Interviewer: The target is a bacterial DNA-binding protein of the MmcQ/YjbR family, with this sequence: MTPTVFRKLALSMPGAVEGAHGGHADFRAGTGGKVFASLGYPDDAWAVVKLAPEQQEMLVASAPDVFVPVKGTWGLRGNTQLRLATADTTTAKSALTMAWQGVTAKKEVPTPRKRGEGGARRA

The starting binder is a nanobody: EVQLLESGGGEVQPGGSLRLSCAASGFTFSDNLMSWYRQAPGKQREWVSTIFGDGLTRYAESVKGRFTISRDNAKNTLYLQMSSLRAEDTAVYYCATFGQGRDFSPPPWGPYWGQGTLVTVKP

This is the structural model for those sequences.
Amino acid sequence: MTPTVFRKLALSMPGAVEGAHGGHADFRAGTGGKVFASLGYPDDAWAVVKLAPEQQEMLVASAPDVFVPVKGTWGLRGNTQLRLATADTTTAKSALTMAWQGVTAKKEVPTPRKRGEGGARRA
Amino acid sequence: EVQLLESGGGEVQPGGSLRLSCAASGFTFSDNLMSWYRQAPGKQREWVSTIFGDGLTRYAESVKGRFTISRDNAKNTLYLQMSSLRAEDTAVYYCATFGQGRDFSPPPWGPYWGQGTLVTVKP
């Protein structure tokens, strides 16, 4: 697919709006909402979708010609590159839907929040 | 609650065929991708095949041309037709999903795995 087609799919998510950061287009779940996807990282051949680590593992396994984890800690958090040249609209829409749900769900991803743990949690 | 129950495993001669089934409940089956994985003794779990919500299919190179993934949305059932079986296909086979959807409350989080069904291809 092309960046234009990916942009259209990202904006088809309920309430999605386009923004930018660091010179790259991003897609947010509403004005002032969280980013769930972006275009142009690391270059114009790629998009990024923000997934949970378990969702990333599934998509990388299911479509390795399309999905690659972002390098380093960012990838370990679930940020996933999508190769535009090999992605079809069905595969991209599945990934975008997962990313959008992850930032719009009222119930957070299960976290190890327990009383008595002294560790800090980062929102 | 998301439930996945595999069946149809058994012993088979090399070159033989088996059809695996996965009965699914607790999520909107027709909208979600479904996958098969397998795990041989002492090996990491490996991806076998995925079918997307609109019927697009993908296969690992090792099974392409021999295995066919399909779904019956009326029965909430995923299938894997395995043909030309080889000794290296011996494994426990699992179905998997994330249970995602576009139009409802926060979905149950995945990945969700079945209990597995054993396929043994005799040497």

Which part of the target is the site?

Designer: It is mostly helical, with one side running from about Ala52 to Ala63 and the other from Asp88 to Ala105. The target's Met58, Leu59 and Met98 offer nonpolar surface among polar residues such as Glu54, Ser62, Thr90, Ser94 and Gln101. Numbering is sequential along each chain and follows no antibody scheme. Every structure and binding effect here is computed, not measured.

Interviewer: How does the mutant with F52M and Q100P compare in affinity with the starting design, our current lead?

Designer: It is predicted to fall short. CDR2 trades an aromatic ring for flexible methionine, and CDR3 gains a proline that restricts its backbone. Neither design has a reliable pose, so contacts cannot explain the drop.

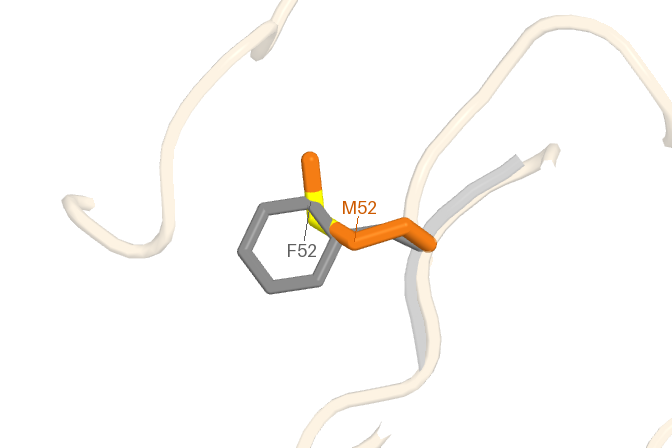
F52M, with the old binder laid onto the new pose and no target residue near enough to draw; close-ups show old side chains in gray, new ones in orange and target residues in blue. Each close-up shows one of several predicted models, with close polar atoms joined by dashes; some don't hold up in repeat predictions, and the text doesn't count them.

Interviewer: In what direction, if any, would S35E with F52M move binding?

Designer: Downward, in the prediction. The same methionine now comes with a longer, negatively charged side chain in CDR1, and the pose remains uncertain. Both mutants share F52M, but neither isolates it.

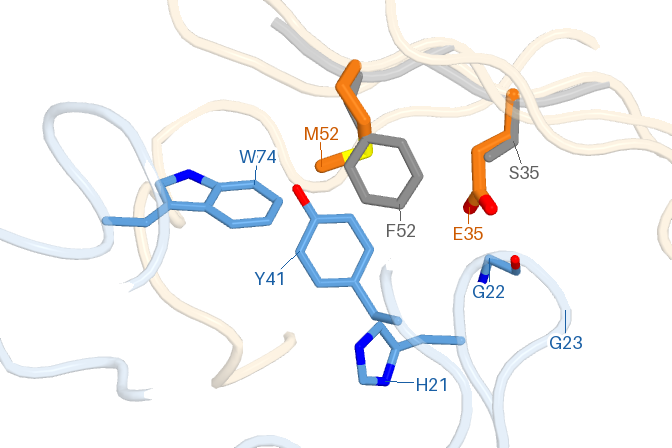
F52M and S35E near the target's His21, Tyr41 and Trp74, with the old binder laid onto the new pose.

Interviewer: How would binding shift if the binder took on T50Y?

Designer: It is expected to weaken. A large aromatic ring may not fit where CDR2 has a compact threonine, though there is no dependable pose to confirm that.

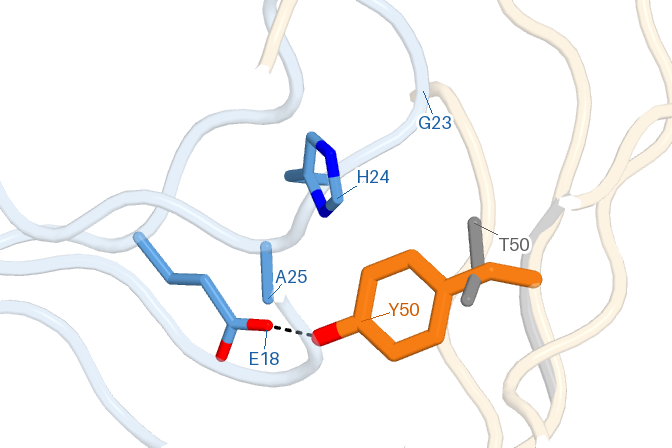
T50Y near the target's Glu18, His24 and Ala25, with the old binder laid onto the new pose.

Interviewer: Do L56W and G110A weaken the interaction?

Designer: Yes, the modelled interaction weakens. Tryptophan adds bulk to CDR2, while alanine takes some backbone freedom from CDR3. With the binder's placement unresolved, either could be responsible.

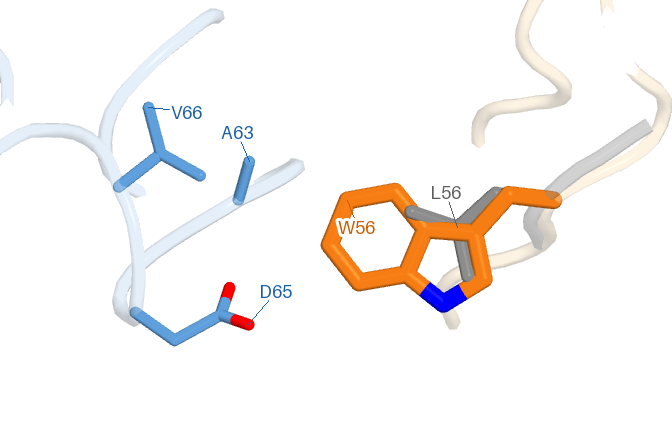
L56W near the target's Ala63, Asp65 and Val66, with the old binder laid onto the new pose.

Interviewer: Good or bad for binding: W109G?

Designer: Neither, as computed, so the current lead stays. The pose is still unsettled, but losing a whole indole ring from CDR3 with so little effect suggests that it gives no net benefit in this design.

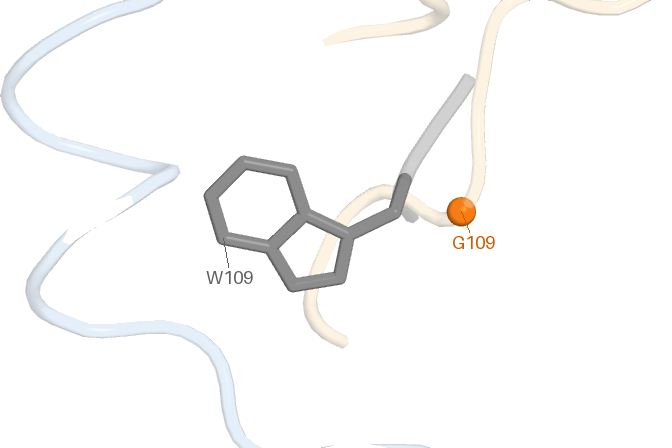
W109G, with the old binder laid onto the new pose and no target residue within drawing distance.

Interviewer: How does the mutant with Q100P and G101S compare with the current lead?

Designer: Its predicted affinity is lower. Both replacements narrow the shapes available to CDR3, so the loop may need flexibility here. That is an inference from chemistry, without trustworthy contacts behind it.

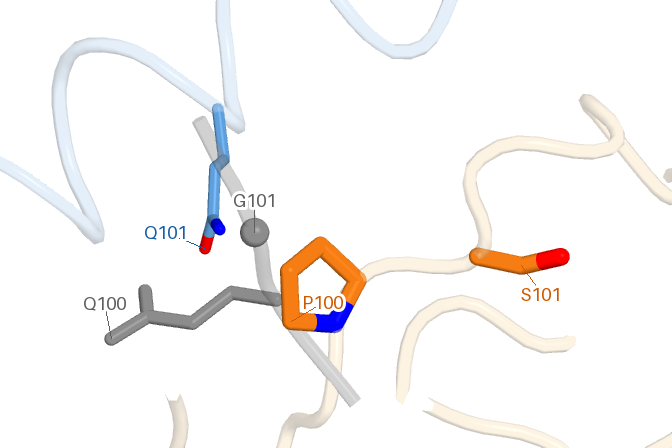
Q100P and G101S near the target's Gln101, with the old binder laid onto the new pose.

Interviewer: Which way, if any, would R58F with R102Y move binding?

Designer: Downward, by prediction. Arginines in CDR2 and CDR3 give way to aromatic rings, which removes positive charge and the capacity for salt bridges. No clear pose shows whether that is the cause.

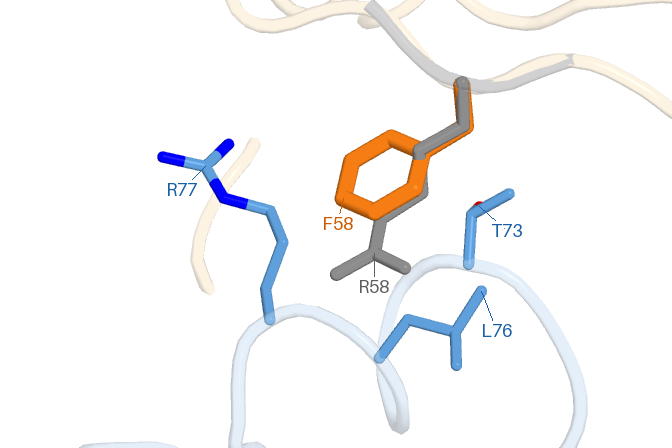
R58F near the target's Thr73, Leu76 and Arg77, with the old binder laid onto the new pose.

Interviewer: How would binding shift with R102W alone?

Designer: It is predicted to weaken. Both mutants with a ring at this CDR3 position fare worse, so arginine's charge or flexibility may be useful. The placement is too uncertain to name a partner for it.

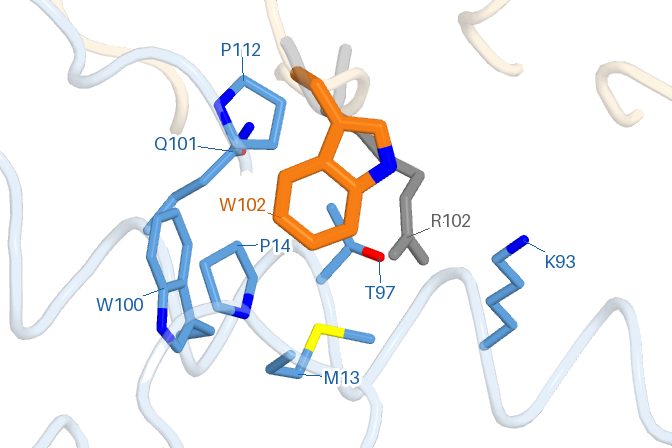
R102W with target residues including Lys93, Thr97, Trp100 and Gln101.

Interviewer: Does T97R weaken the interaction?

Designer: No, the computed interaction is essentially unaffected. The new arginine at the base of CDR3 finds no lasting contact with the target, which may be why it matters so little. The starting design remains the current lead.

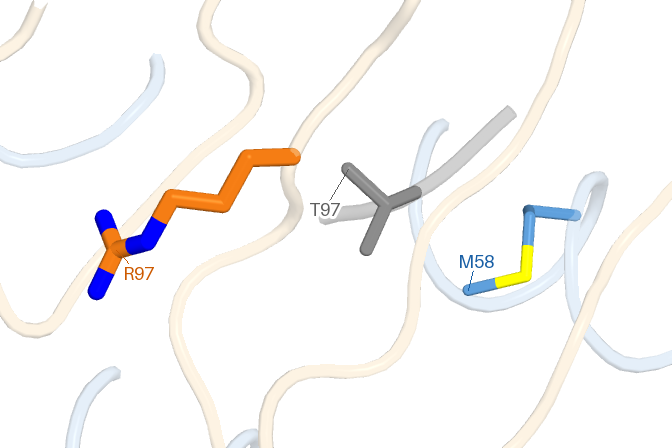
T97R with the target's Met58.

Interviewer: Good or bad for binding: G53I?

Designer: Good, in the prediction, and this mutant becomes the current lead. The binder now has a defined pose, in which its Ile53, in CDR2, just grazes the target's Ser94. So light a contact hardly explains the gain. Replacing glycine with a branched side chain may instead steady the loop and help its neighbours meet the target.

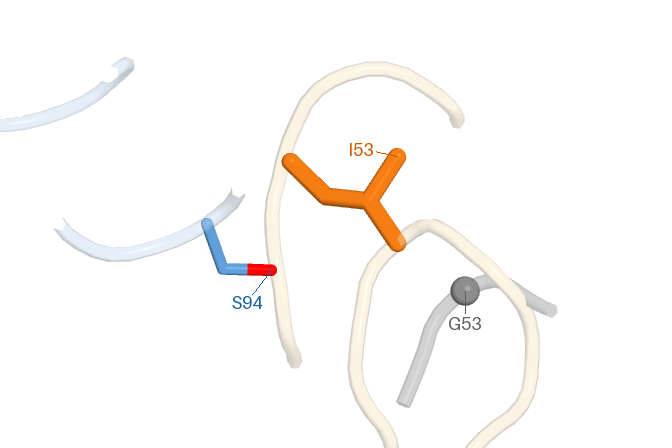
G53I with the target's Ser94.

Interviewer: How does a mutant adding R58K and G110A compare with that lead?

Designer: It falls far short in predicted affinity. In the current lead, Arg58 of CDR2 rests against the target's Ser62 and Ala63 and forms a salt bridge with its Asp65, while Gly110 of CDR3 brushes the target's Glu54. The mutant loses its reliable pose. Lysine keeps the charge but lacks arginine's flat, hydrogen-bonding head, and alanine may strain the loop, so either could contribute.

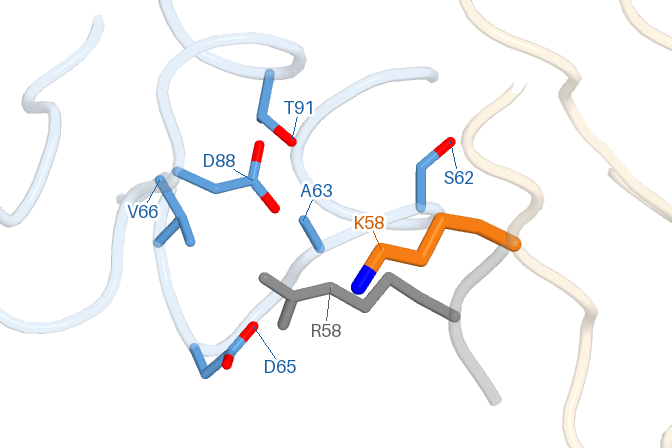
R58K with target residues including Ser62, Ala63 and Asp65.

Interviewer: In what direction, if any, would L56F move binding?

Designer: Steeply downward, as modelled. Leu56 in CDR2 sits against the target's Thr90, and with phenylalanine there the pose becomes uncertain. Both side chains are hydrophobic, so the trouble is probably shape. The earlier mutant containing L56W also fits the idea that rings suit this position poorly.

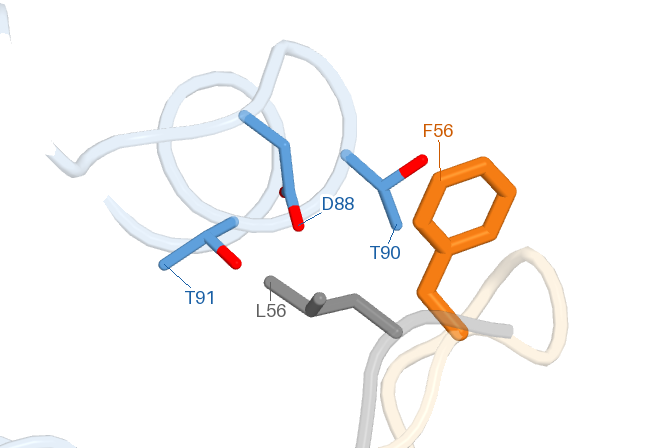
L56F with the target's Asp88, Thr90 and Thr91.

Interviewer: How would binding shift if the binder took on F52S and I53Y?

Designer: It is expected to weaken greatly. The binder's Phe52 lies against the target's Leu59, Thr91 and Ser94, with Ile53 lightly touching that same serine. The mutant has no dependable pose. Serine cannot cover the surface that phenylalanine does, and tyrosine next door may crowd CDR2, but their effects cannot be separated.

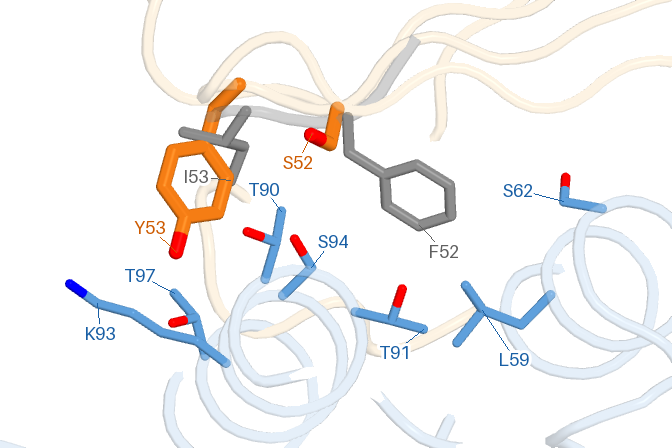
F52S and I53Y laid onto the earlier design's pose, near target residues including Leu59, Thr91 and Ser94.

Interviewer: Do W109H and P111A weaken the interaction?

Designer: No, the predicted interaction tightens greatly, and both join G53I in the current lead. Before, Trp109 of CDR3 presses against the target's Ala52, Gln55 and Gly102, and Pro111 against the target's Glu54. Afterwards, His109 and Ala111 only skim that glutamate. The pose shifts, bringing the binder's Pro106 onto the target's Ala105 and taking the binder's Leu33 off the target's Met98.

The replaced positions lose contact, so local packing does not explain the gain. A smaller ring and a freer backbone may let CDR3 settle better as a whole, though the credit belongs to the pair.

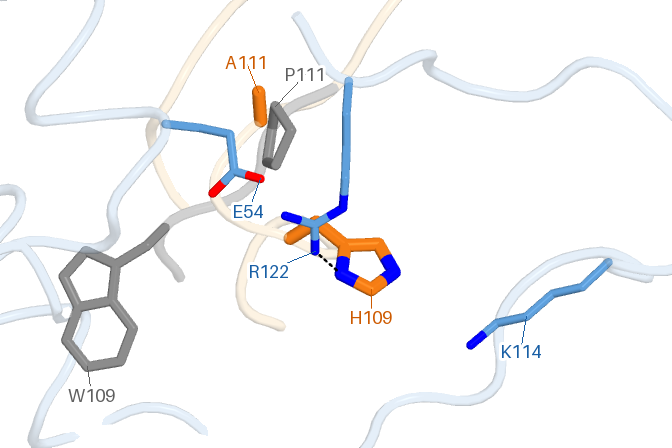
W109H and P111A near the target's Glu54, Lys114 and Arg122, with the old binder laid onto the new pose.

Interviewer: Good or bad for binding: L33I with Q100G?

Designer: Good, as computed, and both are carried into the current lead. In CDR1, Leu33 lies against the target's Met58, whereas Ile33 reaches both Met58 and Met98, a natural match for a branched hydrocarbon. In CDR3, Gln100 leans on the target's Gln101 and hydrogen-bonds to it through the backbone, while Gly100 only brushes the target's Ser94, Thr97, Met98 and Gln101.

As the pose shifts, the target's Gln101 gains a hydrogen bond with the backbone of the binder's Gly101 and packing from its Pro106. The binder's His109 forms a backbone-to-backbone hydrogen bond with the target's Glu54, although Arg58 in CDR2 leaves the target's Ala63. Glycine may permit this rearrangement, but neither replacement is seen alone.

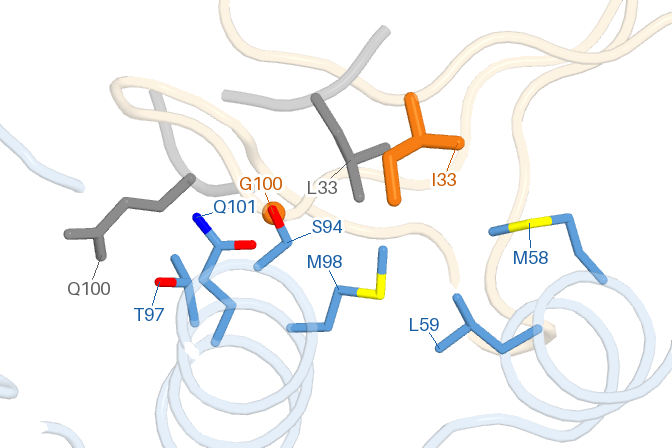
L33I and Q100G with target residues including Met58, Met98 and Gln101.

Interviewer: How does the mutant with G100Y and F104V compare with the current lead?

Designer: It is predicted to bind far less well. Tyr100 swaps glycine's light contacts for equally faint ones with the target's Gln55 and Gln101. Also in CDR3, Phe104 has a backbone hydrogen bond to that Gln101, whereas Val104 merely grazes the target's Lys106.

In the shifted pose, the binder's Gly101 and Pro106 lose their hold on Gln101 too. Its Ile33 gains packing on the target's Ser94, and its Asp54 escapes the like charge of the target's Asp88, but these apparently cannot offset the losses along CDR3.

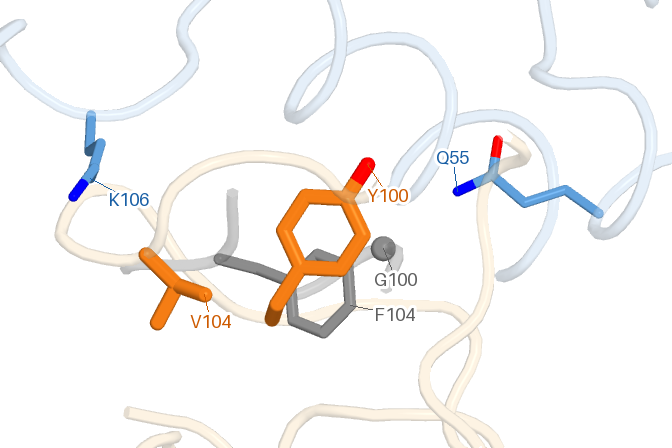
G100Y and F104V near the target's Gln55 and Lys106, with the old binder laid onto the new pose.

Interviewer: Which way, if any, would F52L with F98E move binding?

Designer: Sharply downward, in the prediction. Phe52 of CDR2 now rests on the target's Ser62. Phe98 of CDR3 lies across the target's Glu54, Gln55 and Met58, with a backbone hydrogen bond to that glutamine. The mutant cannot be placed reliably. Glutamate would remove a broad nonpolar surface and put negative charge near the target's Glu54, a plausible cause, though the leucine may also cost something.

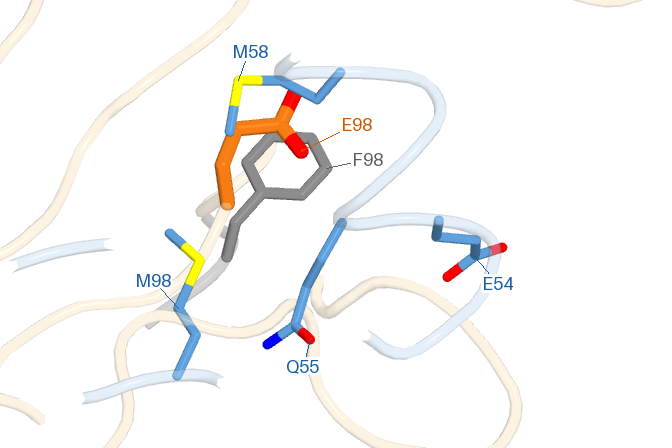
F98E laid onto the earlier design's pose, near the target's Glu54, Gln55, Met58 and Met98.

Interviewer: How would binding shift with S35T and G99M?

Designer: It is expected to weaken, so the current lead stays. In CDR1, Thr35 sits against the target's Met58, which serine only skims. In CDR3, Gly99 brushes the target's Met98 and Gln101, while Met99 brushes its Gln55 instead.

The pose moves, and the target's Ser94 gains packing from the binder's Ile33 and a backbone hydrogen bond from its Ile53. The binder's Asp54 also leaves the target's Asp88. Yet Gly101 and Pro106 of CDR3 again let go of the target's Gln101, which seems to outweigh those gains.

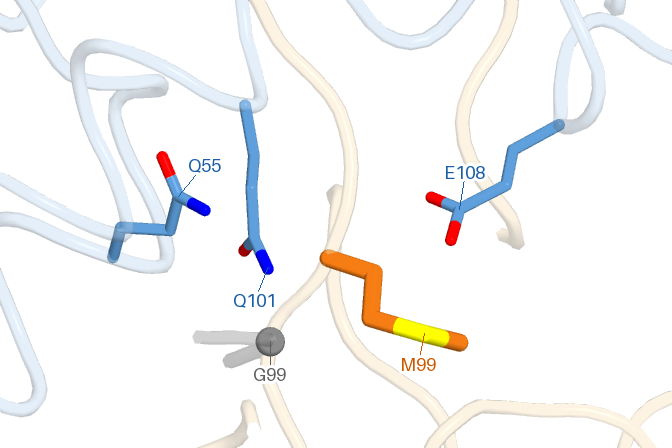
G99M with the target's Gln55, Gln101 and Glu108.

Interviewer: Which design ranks highest overall?

Designer: The one carrying L33I, G53I, Q100G, W109H and P111A. It is predicted to bind far better than the start, with a confidently modelled interface.

Its sequence is: EVQLLESGGGEVQPGGSLRLSCAASGFTFSDNIMSWYRQAPGKQREWVSTIFIDGLTRYAESVKGRFTISRDNAKNTLYLQMSSLRAEDTAVYYCATFGGGRDFSPPPHGAYWGQGTLVTVKP

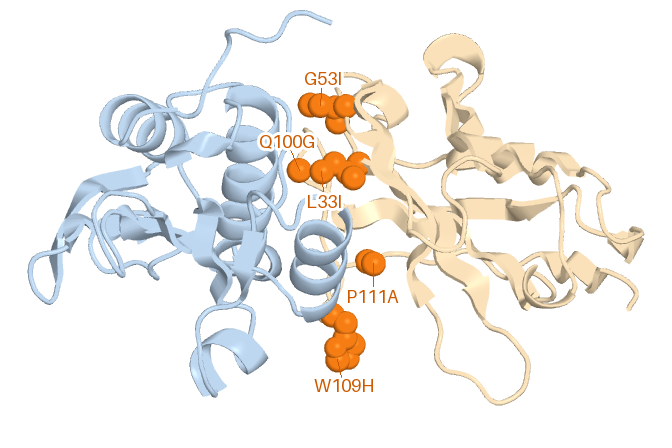
The whole final complex, with the target in pale blue, the binder in pale orange and side chains that differ from the start as orange spheres.

Interviewer: What does this target want from a binder?

Designer: The predictions favor nonpolar side chains over the target's methionines, with the binder's Ile33 on Met58 and Met98 and its Phe98 on Met58. They also favor a CDR3 whose backbone comes close enough to hydrogen-bond. Its Gly101 and Phe104 bond that way to the target's Gln101, with Pro106 packed alongside, and its His109 and Ala111 do so with the target's Glu54, supported by framework Trp113.

The target's Ser62 is held by aromatic and hydrogen-bonding side chains: framework Trp47, and Thr50, Phe52 and Arg58 of CDR2. That loop's branched Ile53 ends up against the target's Thr90, as does its Asp54. This aspartate sits near the target's Asp88, but the mutants whose shifted poses separate those charges rank lower overall.

The predictions disfavor aromatic rings at binder positions 50, 56 and 102. Less certainly, because the replacements come in pairs, they disfavor bulk at 99 and 100 and the loss of Phe52, Arg58 or Phe98. They favor keeping CDR3 close against the target's Gln101, even over new contacts elsewhere.